The site on the aldehyde-activating protein from Hyphomicrobiales posed a mixed chemical problem. Its strands and loops offered mostly small or aliphatic side chains, interspersed with hydroxyls, backbone groups and a few charges. A binder had to cover the nonpolar surface without leaving polar groups cut off from water and unpaired.

The target sequence was: METETAGIAASGATGGCLCGAVRFVVAGPIGPAAYCHCSDCRRTTGSAFNVSIGVPVTSFALLSGTPKGFTATAESGNALTRHFCPDCGAPLYTSSPHHPDRIFVKAGAFDDHAVVAPAHQSWMRSRVAWAGIDPDLPAYDRDRPAESGA

The starting design, a helical minibinder of 92 residues, was: QKFDLSDLDPKEMITEMEEMVAKFLAKLRKEHGEKLDVKKMKEIQERFKKAFPKLKEKIVVDADDDDKNSEKFKEFVKEIEEEIEEIKELLN

All structures and binding outcomes here were computed, and none was measured in an assay.

In the starting model, the binder's first helix laid Glu18, Val21 and Ala22 against target Arg23, Leu63 and Val25, while binder Arg29 hydrogen-bonded to target Ala27 and Thr58. The second helix ran along the target from Val57 to Leu63. Each candidate was made from the current lead, initially this design. Residues below belong to the binder unless marked as the target's.

The first candidate combined Val21Met, Asp37Ser and Gln45His, and computed binding went down. Val21 had rested on target Leu63, Gln45 had hydrogen-bonded to the backbone of target Leu62, and Asp37 had only grazed target Thr58. The candidate could not be placed reliably, so crowding by methionine or loss of the glutamine's bond remained conjecture.

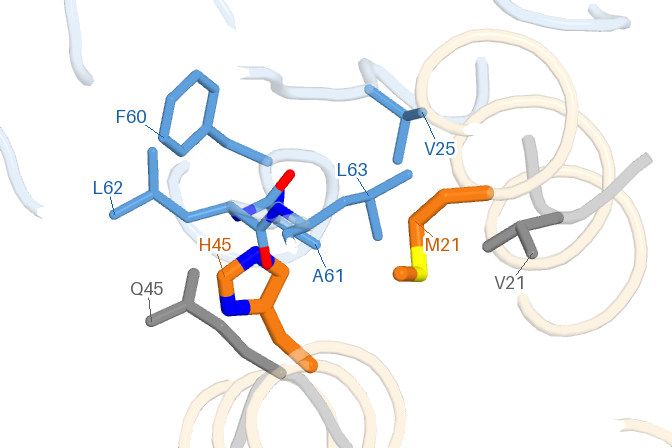
Gln45His and Val21Met are laid onto the earlier pose, with old side chains in gray, new ones in orange, and target Val25 and Phe60 to Leu63 in blue. Only one of the repeated predictions is pictured each time, with dashes for its possible hydrogen bonds; some don't hold up in repeat predictions, and the text doesn't count them.

Lys2Gln left the modelled interaction essentially unchanged, and the starting design stayed the lead. Neither side chain at this N-terminal loop position made lasting contact with the target.

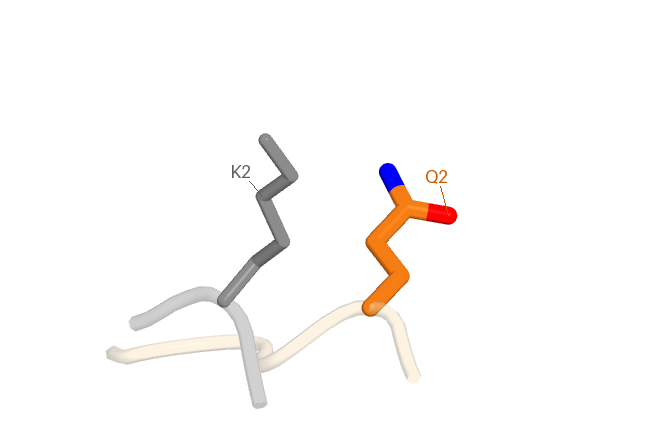
Lys2Gln is shown with the old binder laid onto the new pose and no target residue near enough to draw.

With Leu25Lys, Arg29Tyr and Gln45Gly, the modelled interaction got weaker. Leu25 had sat at the edge of target Val25, Ala27 and Ala61, a nonpolar setting probably ill suited to a charge. The other substitutions removed side chains that had hydrogen-bonded to the target's backbone. No dependable pose emerged to show which change mattered.

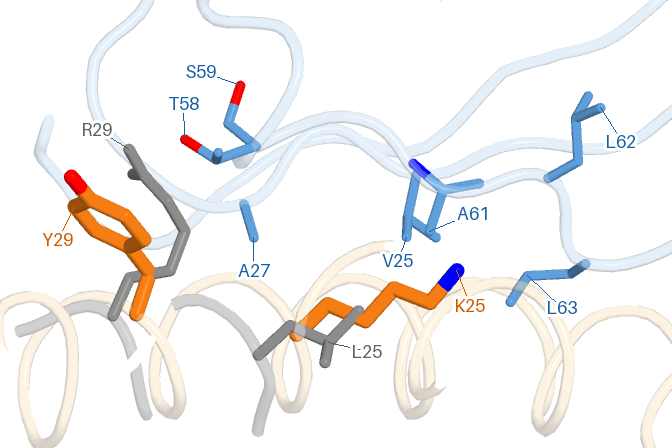
Arg29Tyr and Leu25Lys are laid onto the earlier pose near target Val25, Ala27, Thr58 and Ala61.

Glu18Tyr, Ala22Trp and Arg29Ile, all in the first helix, lowered computed binding. Tyrosine could not keep Glu18's salt bridge to target Arg23, isoleucine could not reproduce Arg29's hydrogen bonds, and tryptophan added great bulk where alanine had met target Val25. Each was a plausible cost, but the new arrangement was uncertain.

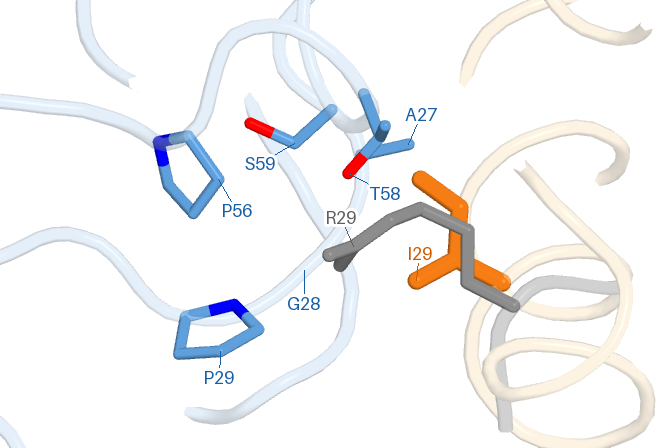
Arg29Ile is laid onto the earlier pose beside target Ala27, Pro56, Thr58 and Ser59.

Glu19Lys, Lys23Gly and Met41Lys raised computed binding, and this candidate became the current lead. The binder shifted: Lys19 lay against target Ala10 and formed a backbone-to-backbone hydrogen bond with target Ser11, while Leu5, Met20 and Phe24 reached target Met1, Ala10 and Ile8, respectively. Removing the long side chain at position 23 may have let the target's loop approach. Lys41 kept the contact with target Thr58 and added target Val57 and a bond to the backbone of target Phe60. In exchange, Ala26 lost its packing and Arg29 its bond to target Ala27.

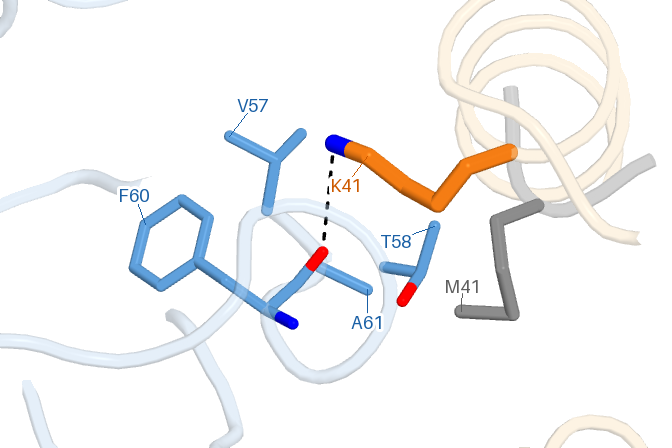
Met41Lys is shown with target Val57, Thr58, Phe60 and Ala61.

After Gln1Lys, Glu16Pro and Lys49Arg, computed binding fell sharply, leaving no trustworthy pose. Gln1 and Glu16 had only skimmed the target, whereas Lys49 had lain along target Leu62 and Leu63 and hydrogen-bonded to target Gly65 and Thr66. Proline lacks the amide hydrogen that a helix uses and may have disturbed the first helix, though its effect was not isolated.

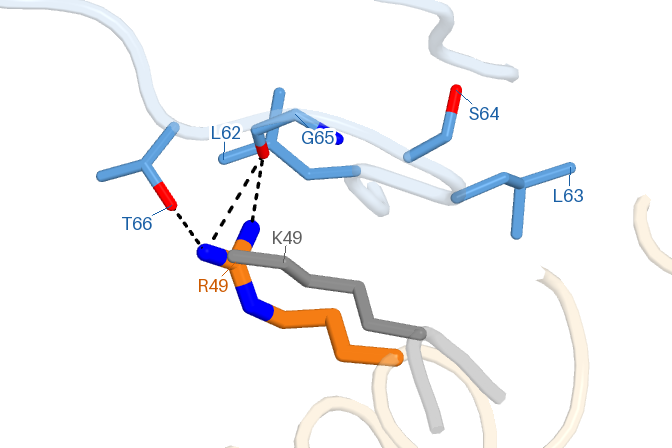
Lys49Arg is shown beside the target stretch from Leu62 to Thr66.

Pairing Glu16Met with Leu25Gln made the modelled interaction much weaker. Glu16 had been peripheral, but Leu25 in the current lead pressed against target Ala27. An amide in that nonpolar contact seemed the likelier liability, although there was no reliable structure to confirm it.

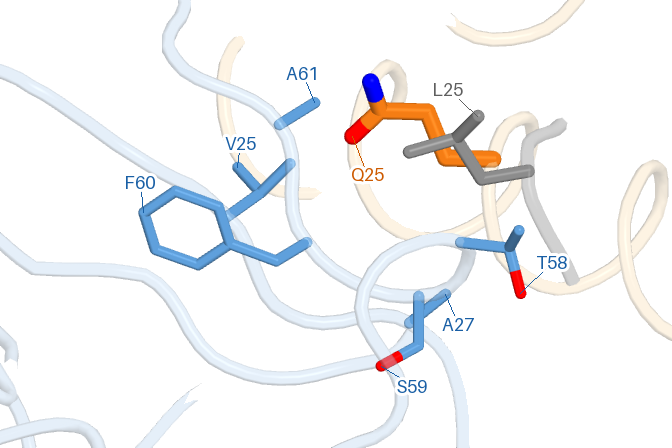
Leu25Gln is laid onto the earlier pose among target Val25, Ala27 and Thr58 to Ala61.

The candidate carrying Lys19Arg and Leu25Ala showed a steep drop in computed binding, and its position on the target was unresolved. Arginine kept the charge at position 19 and could in principle keep the backbone bond to target Ser11. Suspicion therefore fell more on alanine, which may have been too short to reach target Ala27.

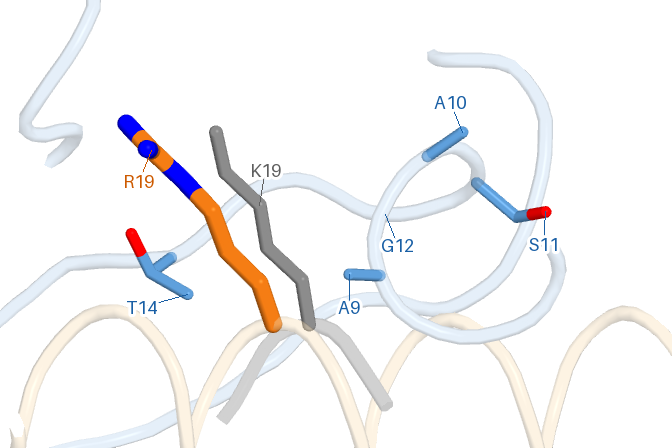
Lys19Arg is shown with target Ala9 to Gly12 and Thr14.

Lys41Met, which restored the starting residue, strengthened the modelled interaction and was carried forward. Methionine touched target Thr58 but gave up lysine's contact with target Val57 and its bond to target Phe60. Ala26 and Arg29 regained their contacts with target Ala27, while Arg29 lost its packing against target Pro56 and its bond to target Thr58. Lysine's hydrogen bond perhaps had not repaid the cost of partly burying a charge. The earlier gain thus traced to Glu19Lys and Lys23Gly, now the only differences from the start.

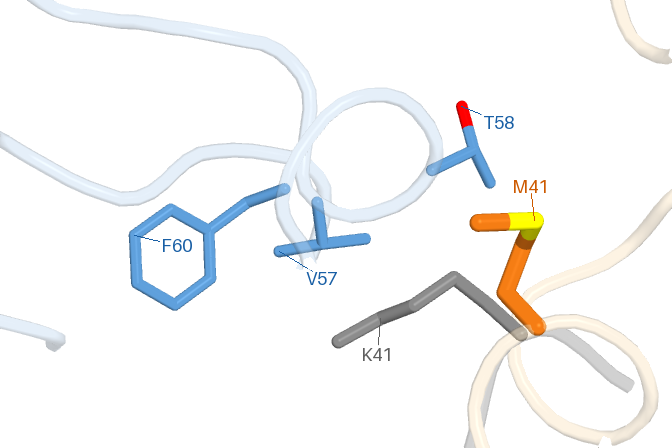
Lys41Met is shown with target Val57, Thr58 and Phe60.

When Gln45Gly was tried alone, computed binding went down. Glutamine had covered target Ala61 and Leu62 and hydrogen-bonded to the latter's backbone, whereas glycine hardly reached either. The binder moved, Arg29 recovered its bond to target Thr58, and Ile84 left target Ile8. This suggested that glutamine anchored the second helix to the strand, though glycine's flexibility could also have loosened the helix.

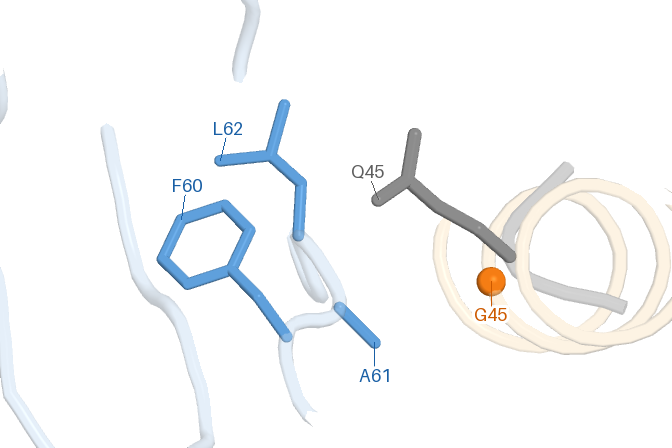
Gln45Gly is shown against target Phe60, Ala61 and Leu62.

Lys2Gln, Phe52Tyr and Ile84Phe together gave a stronger modelled interaction and a new lead. Tyr52 preserved the ring's contact with target Leu63 and extended to target Ser64, a polar neighbour that might suit its hydroxyl. In the shifted pose, Phe84 on the third helix did not hold isoleucine's contact with target Ile8, and Arg29 traded its bond to target Ala27 for one to target Thr58. Gln2 stayed out of the interface. Tyrosine offered the most direct explanation, but was never tested alone.

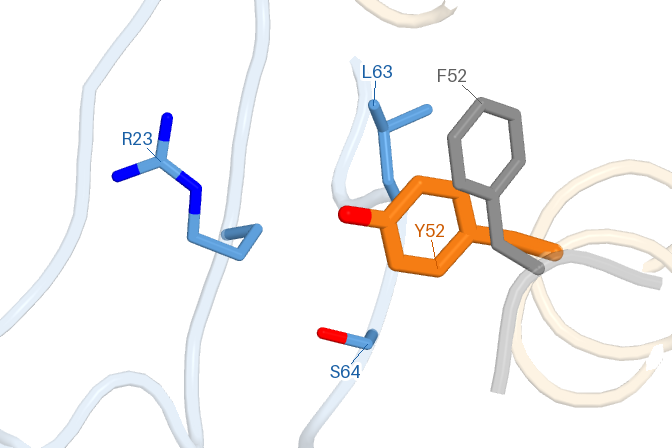
Phe52Tyr is shown with target Arg23, Leu63 and Ser64.

A candidate with Gly23Glu, Phe24Val and Lys49Arg had lower computed binding. Position 23 still only brushed target Ser11, and position 24, by now out of steady contact, remained so. Arg49 kept the hydrogen bonds to target Gly65 and Thr66, but both it and Phe48 came off target Leu63. Poorer coverage of that leucine may have outweighed a contact gained between Gln45 and target Ala61.

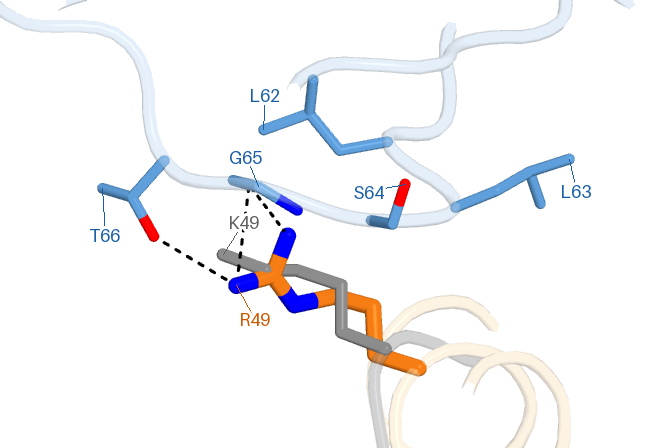
Lys49Arg is shown with target Leu62, Leu63, Ser64, Gly65 and Thr66.

Ala22Val, Phe24Glu and Lys27Arg weakened the modelled interaction greatly. The contacts did not explain this. Val22 kept target Val25 and added target Gly12, Arg29 regained its bond to target Ala27, and positions 24 and 27 had no persistent target partner before or after. Branched valine is less favourable in a helix than alanine, but any such cost here was speculative.

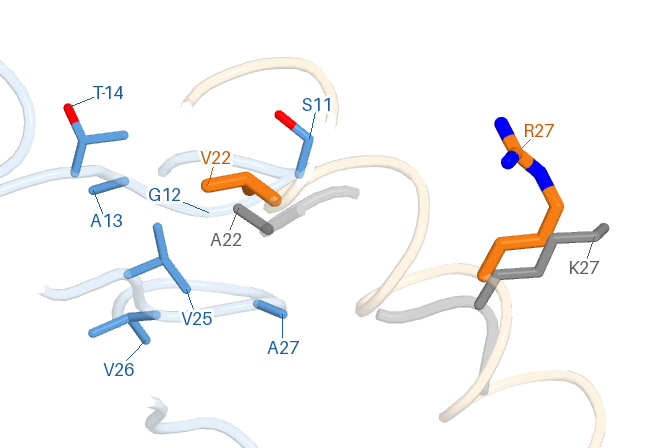
Ala22Val and Lys27Arg are shown near target Ser11 to Thr14 and Val25 to Ala27.

With Asp37Ser, Phe48Tyr and Lys49Glu, computed binding went far down and no credible pose was found. Asp37 had been marginal, while Phe48 and Lys49 had both leaned on target Leu63. Lys49 had also bonded to target Thr66 and the backbone of target Gly65. A carboxylate cannot donate hydrogen bonds as lysine does, making the charge reversal a plausible but unproven cause.

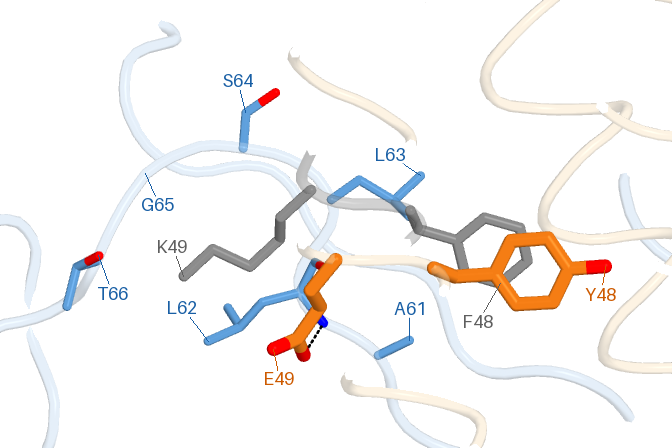
Lys49Glu and Phe48Tyr are shown along target Ala61 to Thr66.

Phe24Ala, Leu25Ile and Lys49Arg sent computed binding up, and all were carried into the current lead. Ala24 met target Ile8, which phenylalanine had no longer been holding, and Ile25 settled on target Ala27, which leucine had by then only grazed. Lys19 regained packing against the target's loop and the backbone bond to target Ser11. Arg49 kept target Leu62, Leu63 and the bond to target Gly65, although its bond to target Thr66 disappeared and Phe48 left target Leu63. Since Lys49Arg had also appeared in weaker candidates, a closer fit of the first helix seemed the likelier source of the gain.

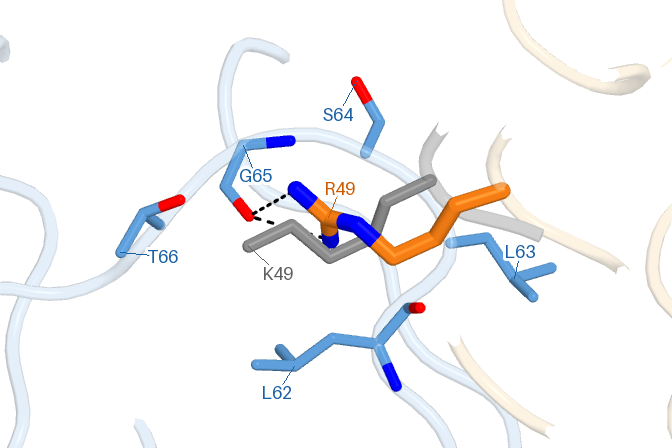
Lys49Arg is shown next to target residues Leu62 through Thr66.

Glu18Val, Lys27Phe and Lys56Arg produced a far weaker modelled interaction, with no clear placement. Valine removed the charge that had paired with target Arg23, and any relief of repulsion from nearby target Asp111 did not rescue the candidate. Lys27 had by now come to touch target Gly7 and bond to the backbone of target Ala6, so its replacement could also have mattered. Lys56 had been outside the interface.

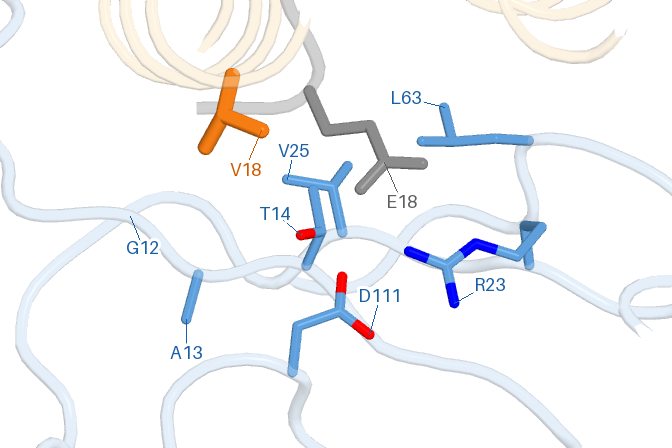
Glu18Val is shown with target Thr14, Arg23, Val25, Leu63 and Asp111.

On introducing Phe3Tyr and Glu31Lys, computed binding decreased. Neither original residue had engaged the target steadily. Tyr3 only flicked against target Met1 and Lys31 found no partner, so the contacts gave no clear reason for the loss.

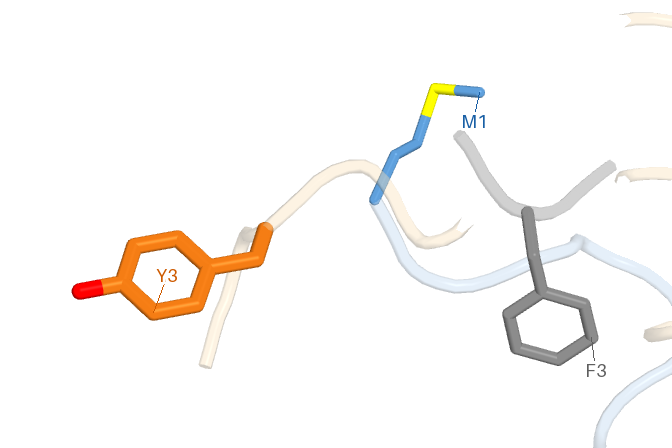
Phe3Tyr is shown near target Met1, with the old binder laid onto the new pose.

Lys19Leu with Pro53Gly made the modelled interaction stronger, and both were kept. Leu19 retained the backbone bond to target Ser11 and the contacts with target Ala10 and Thr14, while its packing moved from target Ser11 to target Ala13. A nonpolar side chain plausibly suited this alanine-rich patch. Gly53 lost proline's faint touch on target Leu63 but may have eased strain in the second helix, so the credit could not be divided. Elsewhere, Arg49 gained target Ser64 and Lys27 left target Gly7.

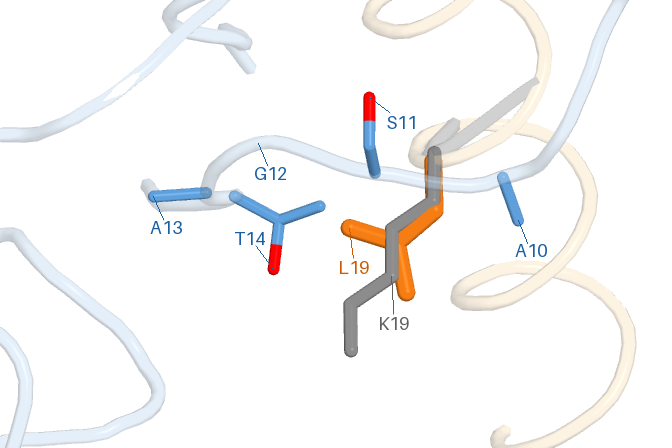
Lys19Leu is shown against target Ala10 to Thr14.

This candidate was the best overall, with computed binding far above the start and a confidently predicted interface. Relative to the starting design it carried Lys2Gln, Glu19Leu, Lys23Gly, Phe24Ala, Leu25Ile, Lys49Arg, Phe52Tyr, Pro53Gly and Ile84Phe.

Its sequence was: QQFDLSDLDPKEMITEMELMVAGAIAKLRKEHGEKLDVKKMKEIQERFRKAYGKLKEKIVVDADDDDKNSEKFKEFVKEIEEEFEEIKELLN

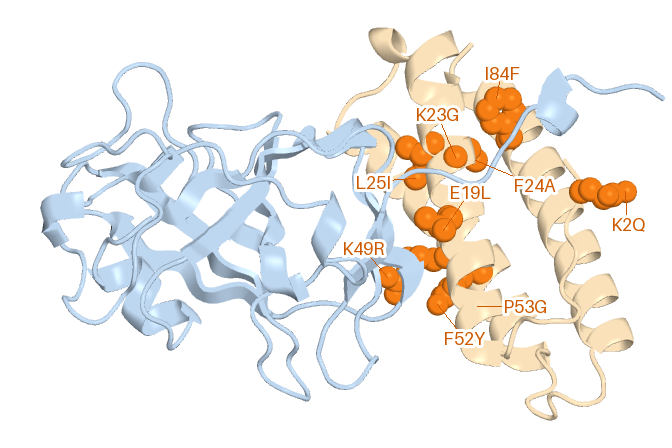
The whole final complex is shown with the target in pale blue, the binder in pale orange and side chains that differ from the start as orange spheres.

The predictions favored a first helix that fitted closely against target Ile8 to Thr14, Val25 and Ala27 through small or nonpolar residues: leucine at 19, methionine at 20, alanine at 22 and 24, glycine at 23, and isoleucine or leucine at 25. In the final model, Phe84 also reached target Ile8, and Val21 and Tyr52 helped cover target Leu63. Around this packing, the favored designs kept Glu18 paired with target Arg23, Arg29 beside target Thr58, and a long hydrogen-bond donor, lysine or arginine, at 49 for the backbone of target Gly65. Single substitutions gave the clearest preferences: methionine over lysine at 41, against target Thr58, and glutamine over glycine at 45, facing the backbone of target Leu62.

The predictions disfavored candidates with a charged, polar or very short residue at 25, proline at 16, extra bulk at 22, a negative charge at 49, or a replacement for Glu18, Arg29 or Gln45. Apart from Gln45Gly, those warnings came from combined substitutions and were correspondingly less certain.